Designing an antibody against a ribbon-helix-helix protein

The target was a ribbon-helix-helix domain-containing protein from an Alphaproteobacteria bacterium.

Target sequence: MSKLRNRVISIYERKTSMRLATEEWTAFDDICKREQLKRKKLLELIEDHKAPNFGLTCYVRLFTIAYMHKLAKTAGLCKCANNDNKDVYRTFHEIS

Starting antibody Fv, with heavy and light chains each numbered sequentially: VH: EVQLQQSGAELVRPGASVKLSCKASGYSIYFIRIHWVKQTPVHGLEWIGAIHLLVGIAVYNQKFKGKATLTADISSTTAYMELRSLTSEDSAVYFCISMLQLGGGDYWGQGTTLTVSS VL: DIVMTQSPSSLAVSAGEKVTLSCKSSQSLLNSKYKKYYLAWYQQKPGLSPTLLIYWASTRASGVPDRFTGSGSGTDFTLTITSVQAEDLAVYYCKQYLNGITFGGGTKLEIK

All structures and outcomes here came from computational prediction, and none was measured in an assay.

The first candidate, heavy F31V with light K33E, was predicted to bind more strongly than the starting design. Heavy F31 had spread across target E35, L37, L42, L45 and F63. The smaller valine kept L45 and F63 and added H49, while neighboring heavy Y30 picked up target E35 and Y67. Light K33 had formed a salt bridge with target E47 but sat beside the positive R14. Glutamate reversed that arrangement, complementing R14 while facing a like charge in E47. Either substitution could have driven the gain, and both were carried forward in the new parent.

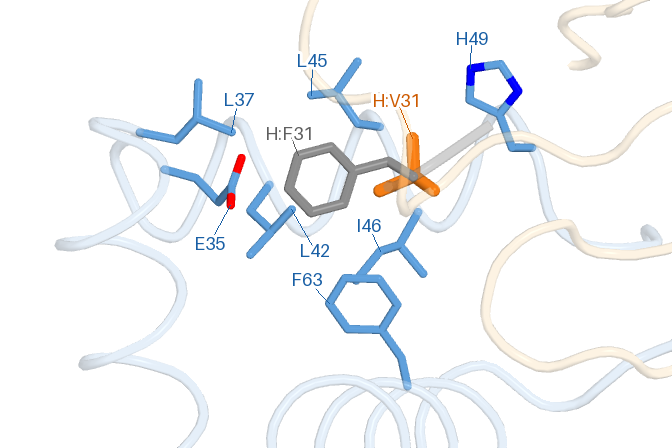
Heavy F31V near target L37, L42, L45, H49 and F63, with the old side chain gray, the new one orange and target residues blue. Each close-up shows one of several predicted models, with close polar atoms joined by dashes; some don't hold up in repeat predictions, and the text doesn't count them.

With heavy L100V, L102F and G103D, the modelled complex was less stable than the parent's. The first two substitutions preserved their contacts around target Y12, E47, D48 and H49. Heavy G103, however, had hydrogen bonded to target D48 through its backbone, and aspartate lost that bond while placing one negative charge beside another. Heavy Q101 also lost a backbone bond to D48. Repulsion was a plausible cause, though it was not tested alone.

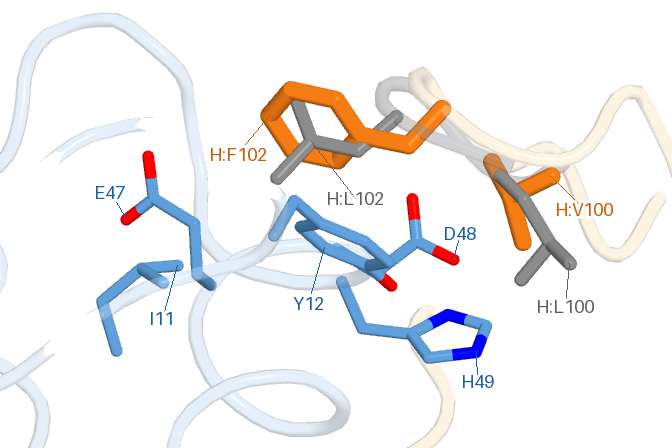
Heavy L102F and L100V beside target Y12, E47, D48 and H49.

When heavy H52I and light Y34K were introduced, the predicted verdict was a large impairment. In the parent, heavy H52 rested against target Y59, while light Y34 lay against target I11, R14 and E47 and hydrogen bonded to the last two. Both rings were removed, and lysine would have brought a positive charge toward R14. The model could not place this candidate reliably, so these remained possible explanations only.

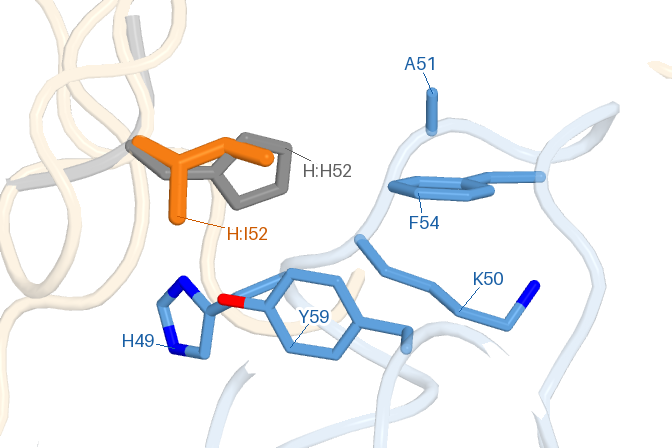
Heavy H52I laid onto the parent's pose, near target H49, F54 and Y59.

Heavy Y30M with V31Y came out as probably a worse binder. Methionine still touched target Y67 and K70 but gave up the tyrosine's contacts with E35 and F63 and its hydrogen bond to K70. The new heavy Y31 covered the patch that the original phenylalanine had, and added a hydrogen bond to target E35. Filling that patch from position 31 apparently did not offset the other losses.

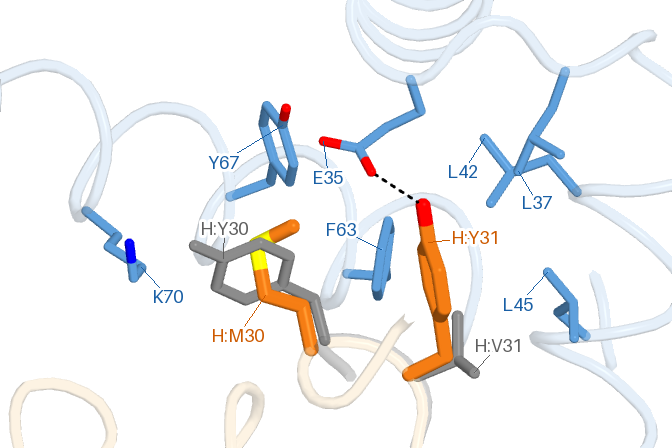
Heavy V31Y and Y30M among target E35, L37, L45, F63, Y67 and K70.

The candidate carrying heavy S28L, heavy L102V and light L98R was expected to bind far more weakly than the parent, and it had no dependable docked structure. Heavy S28 had only grazed target L37 and L45, and light L98 had no consistent target contact. Heavy L102 was more involved, lying against target Y12, E47 and D48 with a backbone bond to D48. A shorter valine may have fitted there poorly, but the three effects could not be separated.

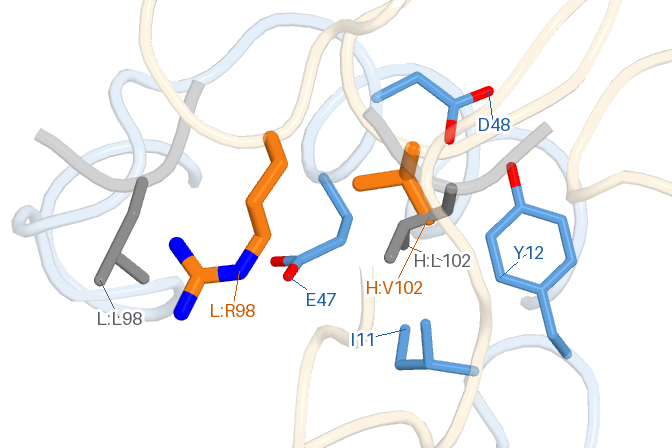
Heavy L102V and light L98R, with target I11, Y12, E47 and D48.

Once the antibody acquired heavy R33Y with light Y34N and Y38F, the computed complex was much less stable, and its arrangement was uncertain. Heavy R33 had run along target H49, K50 and A51, a fit that a rigid ring might not reproduce. Asparagine at light 34 stayed polar but lacked the tyrosine's reach and broad face for target R14 and E47. Light Y38 had no regular contact to lose.

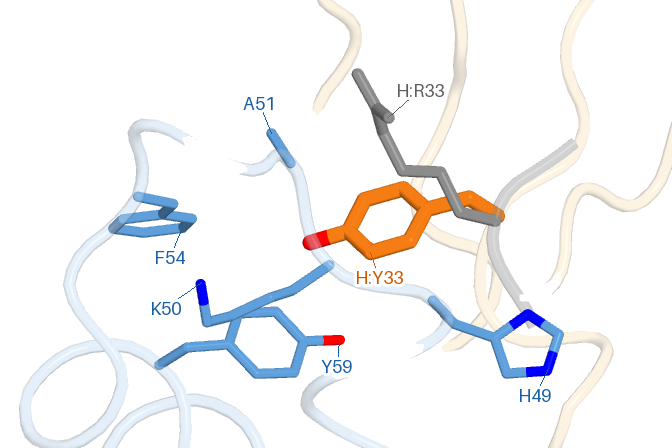
Heavy R33Y superimposed on the parent's pose, beside target H49, K50 and A51.

For heavy R33D with L54V, the prediction was a severe impairment, with no trustworthy pose. Aspartate replaced a long positive side chain with a short negative one beside target H49, K50 and A51. Valine shortened heavy L54, which had nestled against target F63, A66 and Y67. Lost reach at either position could have accounted for the result.

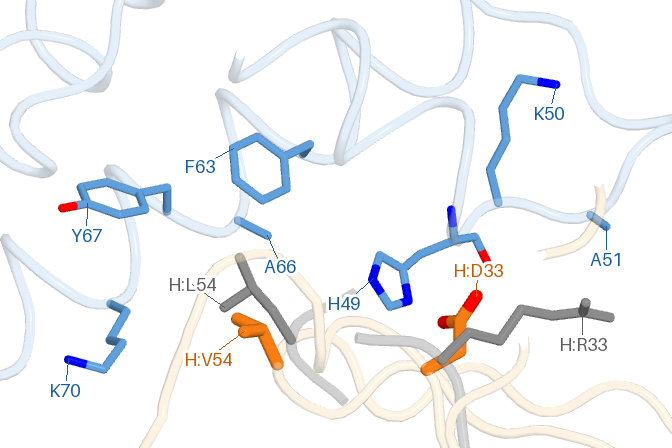
Heavy R33D and L54V laid onto the parent's pose, near target H49, K50, F63, A66 and Y67.

Heavy S98L with light E33Q was rated a probably weaker binder. Leucine made fuller contact with target H49 than serine had, but heavy R33 lost target A51 and heavy Q101 lost its contact and backbone bond with target D48. Glutamine at light 33 stayed against target R14, shedding both the repulsion from E47 and the charge that complemented R14. The added bulk may have disturbed the heavy CDR-H3 loop, or the lost charge may have mattered.

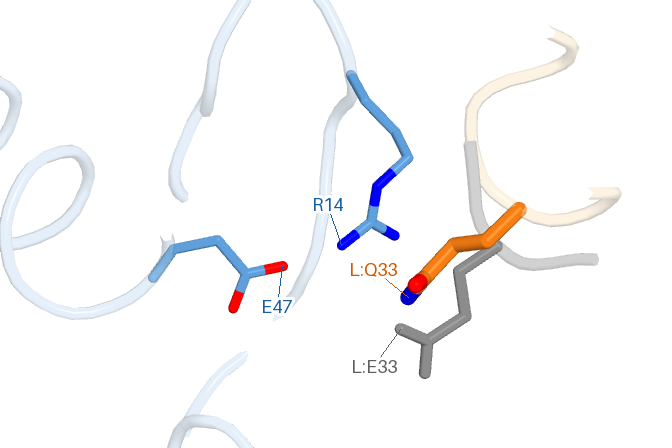
Light E33Q beside target R14 and E47.

The light Y34V and L98D candidate was predicted to show much weaker binding than the parent, and the model found no convincing placement for it. Valine offered neither the ring nor the hydroxyl that light Y34 had presented to target I11, R14 and E47. Since light L98 had no stable target contact, the tyrosine was the more obvious suspect, although aspartate could have unsettled the antibody's own loop.

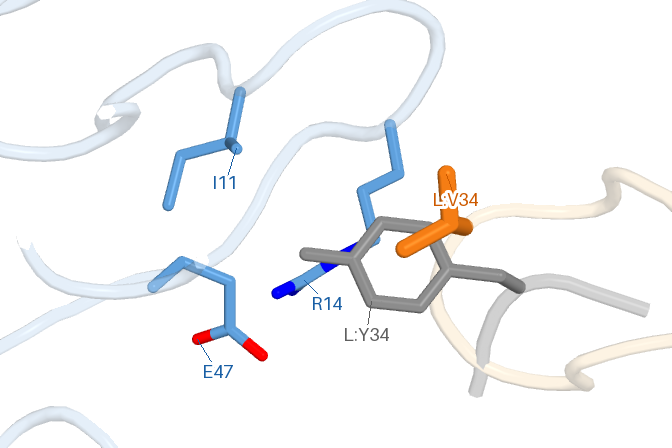
Light Y34V near target I11, R14 and E47.

With heavy I32V alone, the modelled complex was about as stable as before. Isoleucine had only brushed target H49, and valine sat more closely against it. Elsewhere, heavy Y27 gained contact with target L37 and hydrogen bonds to the backbone of E35 and Q36, while heavy Y30 lost E35. The new contacts brought no clear net benefit, and the parent was kept.

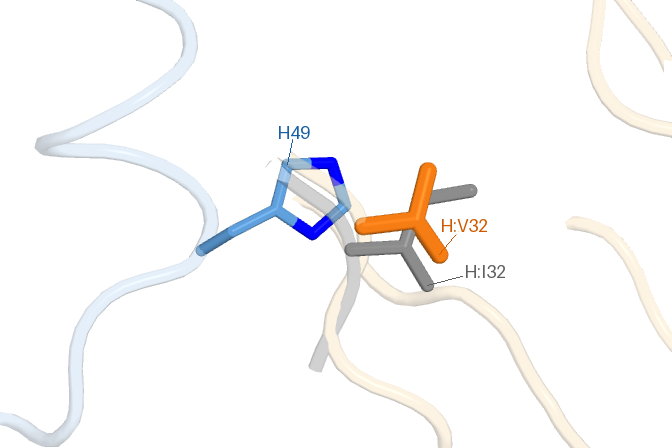
Heavy I32V beside target H49.

Introducing heavy L54A with light Y34F and Y38V brought a large predicted impairment and left the pose unresolved. Alanine removed most of the nonpolar side chain that had met target F63, A66 and Y67. Phenylalanine kept the ring at light 34 but lacked the hydroxyl for hydrogen bonding near target R14 and E47. Both were plausible losses, whereas any effect of light Y38V was probably indirect.

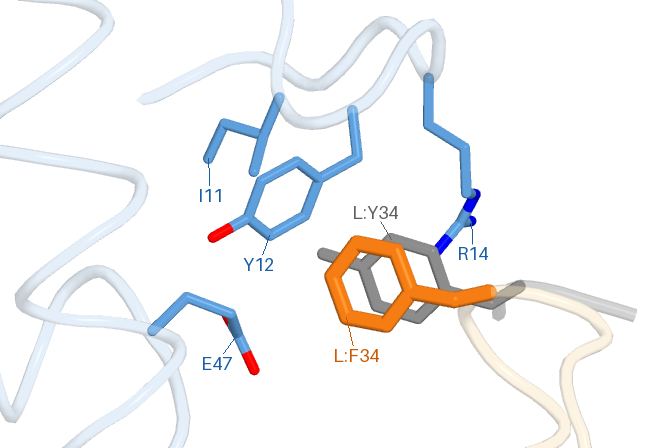
Light Y34F among target I11, Y12, R14 and E47.

Heavy V31H, on its own, was computed to be a far worse binder, with no reliable structure for the complex. Valine had sat against target L45, H49 and F63. Size alone seemed an unlikely explanation, since phenylalanine and tyrosine had both been accommodated here. Histidine's polar ring may instead have suited this largely hydrophobic spot poorly.

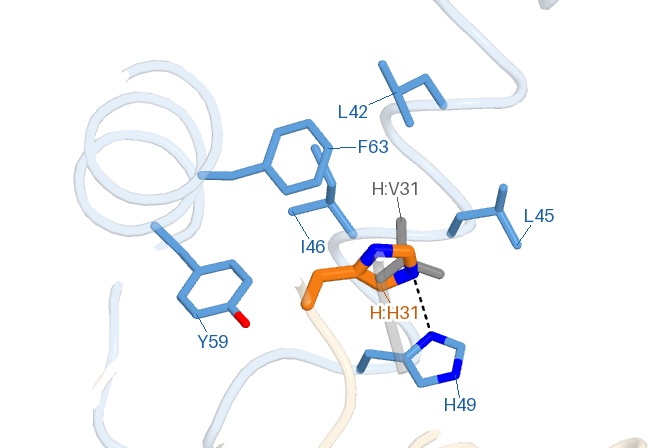
Heavy V31H near target L42, L45, H49 and F63.

The heavy G103S candidate was expected to bind more strongly than the parent. Serine kept glycine's backbone hydrogen bond to target D48 and added a side-chain bond to the same residue. Heavy Q101 also gained a bond to the backbone of target K50, although heavy I57 lost target F54 and light E33 lost target R14. A small neutral donor appeared to suit D48, consistent with the poorer result when aspartate had been among the substitutions. This candidate became the parent.

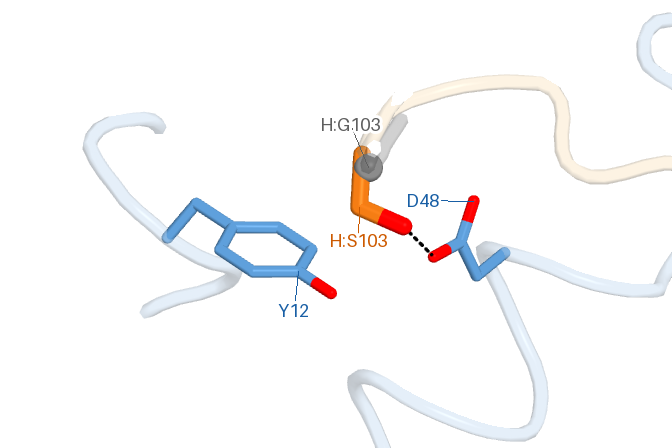
Heavy G103S beside target Y12 and D48.

With heavy L54Y, V55R and L100F added, the predicted complex was far less stable and could not be positioned with any certainty. In the parent, heavy L54 touched target F63, A66, Y67 and K70, heavy V55 touched A66, and heavy L100 touched D48 and H49. All three replacements were larger, and arginine brought charge to a nonpolar contact, so crowding or poorly matched polarity may have been responsible.

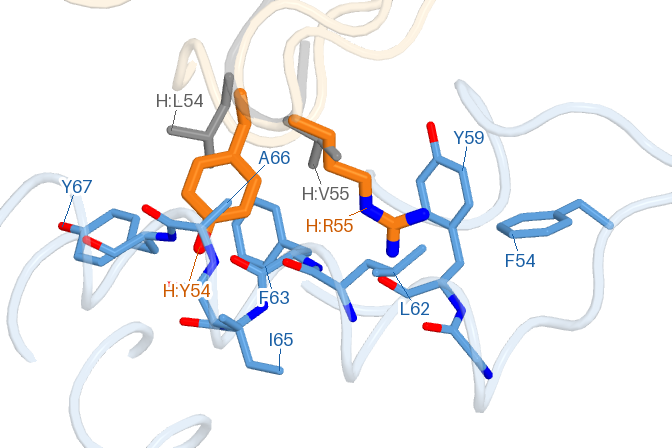
Heavy L54Y and V55R superimposed on the parent's pose, near target L62, F63, A66 and Y67.

For heavy L54I with light N31D, the computed verdict was a large impairment. Isoleucine retained target F63, A66 and Y67 but lost K70, and aspartate gave up light N31's faint contact with target P52. Heavy Y30 lost target E35 and F63, and heavy Q101 lost P52, though heavy V55 gained L62 and F63. Leucine's particular shape may have mattered, but these modest shifts did not fully explain so large a drop.

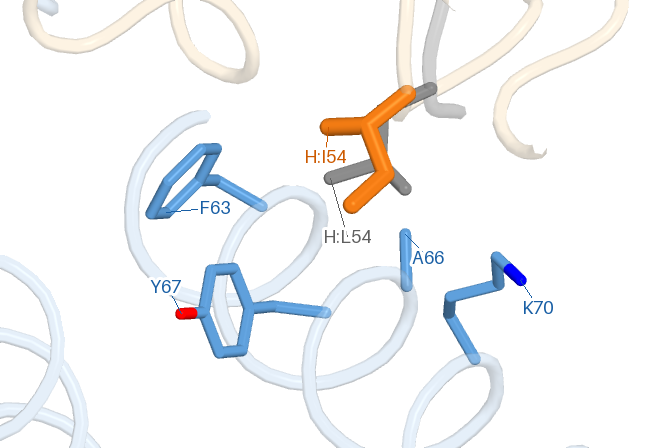
Heavy L54I against target F63, A66, Y67 and K70.

Heavy I32L with H52Y was predicted to be a much poorer binder. Leucine kept target H49 and added F63. Heavy H52 had touched and hydrogen bonded to target Y59, but tyrosine left it for H49, K50, A51 and P52. The whole pose shifted, with heavy Y30 losing target E35 and F63 and heavy V31 losing L45. The larger ring may have found room at the expense of the hydrophobic contacts nearby.

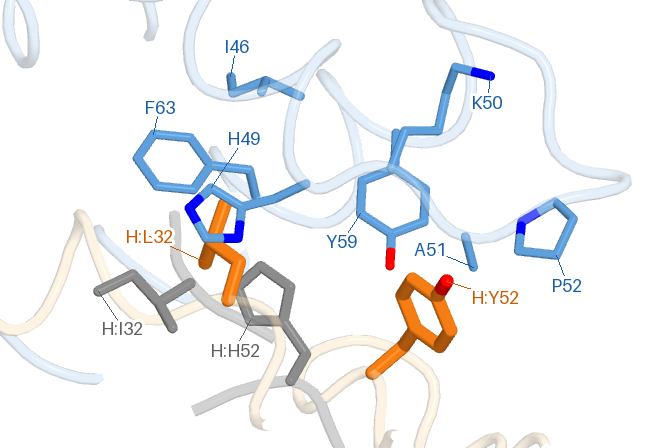
Heavy H52Y and I32L near target H49, K50, P52, Y59 and F63.

The candidate with heavy R33F and light Y34F was expected to show far weaker binding than the parent, and no credible pose emerged. Heavy R33 had lain against target K50 and A51, and light Y34 had hydrogen bonded to target R14 and E47. Neither phenylalanine could form side-chain hydrogen bonds. Every replacement at these positions had accompanied a large predicted loss, suggesting that the original residues mattered, though neither had been changed alone.

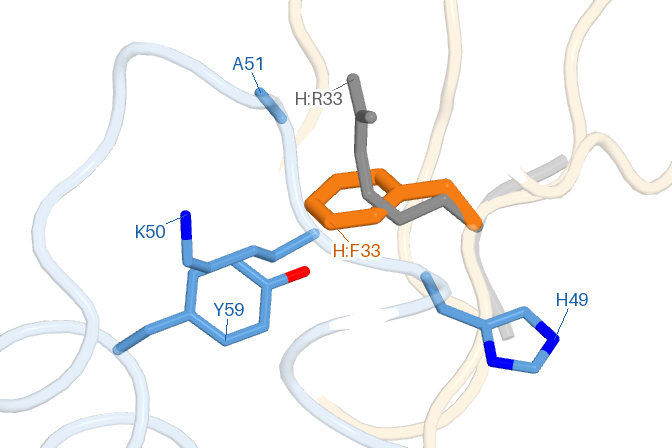
Heavy R33F laid onto the parent's pose, beside target H49, K50, A51 and Y59.

With heavy S28F, L100G and Q101R, the modelled complex was more stable than the parent's. Where serine had skimmed target L37 and L45, phenylalanine covered E35, L37, L42, L45 and F63, the patch once occupied by heavy F31. Glycine gave up most of heavy L100's contact with target D48 and H49. Arginine kept glutamine's hydrogen bonds to D48 and the backbone of E47 and added a salt bridge to E47, but lost P52 and traded a bond to K50's backbone for a nearby like charge. The filled patch and the salt bridge plausibly outweighed the losses, though no substitution was isolated. All three were kept.

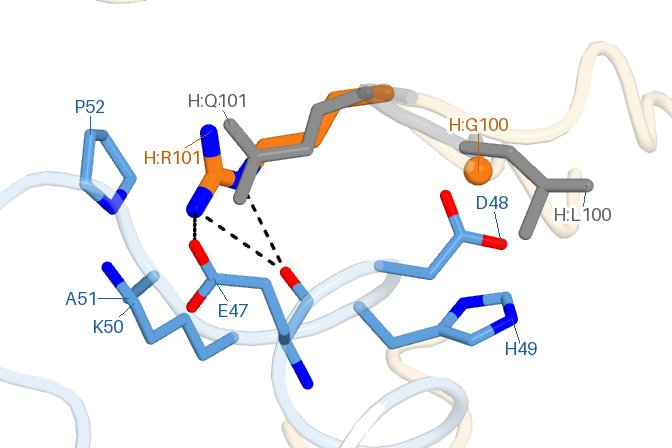
Heavy Q101R and L100G beside target E47, D48, H49 and K50.

That candidate was the best overall, predicted to bind far better than the start and with a confidently modelled interface. It carried heavy S28F, F31V, L100G, Q101R and G103S, plus light K33E, which in this structure formed a salt bridge with target R14.

Final sequence: VH: EVQLQQSGAELVRPGASVKLSCKASGYFIYVIRIHWVKQTPVHGLEWIGAIHLLVGIAVYNQKFKGKATLTADISSTTAYMELRSLTSEDSAVYFCISMGRLSGGDYWGQGTTLTVSS VL: DIVMTQSPSSLAVSAGEKVTLSCKSSQSLLNSEYKKYYLAWYQQKPGLSPTLLIYWASTRASGVPDRFTGSGSGTDFTLTITSVQAEDLAVYYCKQYLNGITFGGGTKLEIK

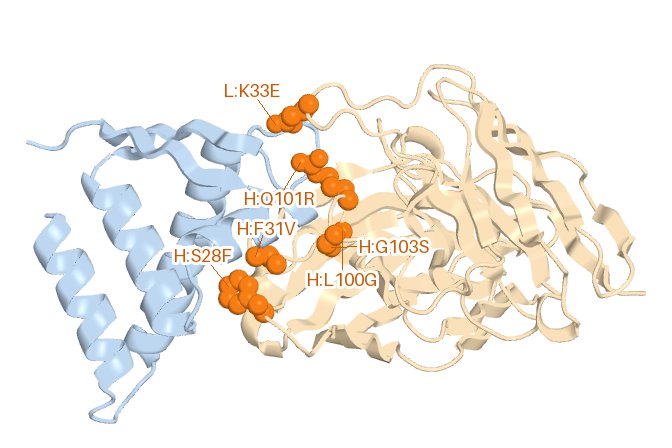
The final complex, with the target pale blue, the antibody pale orange and side chains that differ from the start shown as orange spheres.

Taken together, the predictions favored nonpolar cover for target L37, L42, L45 and F63, best supplied by phenylalanine at heavy 28 and valine at heavy 31, with tyrosines at heavy 27 and 30 alongside. They also favored leucine at heavy 54 against target F63, A66, Y67 and K70, histidine at heavy 52 against Y59, and the long arginine at heavy 33 beside H49 and A51.

Around target E47 and D48, the preferred chemistry was positive charge and hydrogen bonding: arginine at heavy 101, serine at heavy 103 and backbone bonds from that loop, with heavy L102 resting against target Y12. Near target R14, the best design paired glutamate at light 33 with a tyrosine at light 34 that spanned R14 and E47.

The clearest thing to avoid was histidine at heavy 31. The predictions also weighed against an acidic residue beside target D48 and against replacing heavy R33, H52, L54 or light Y34, although those warnings all rested on candidates with several substitutions.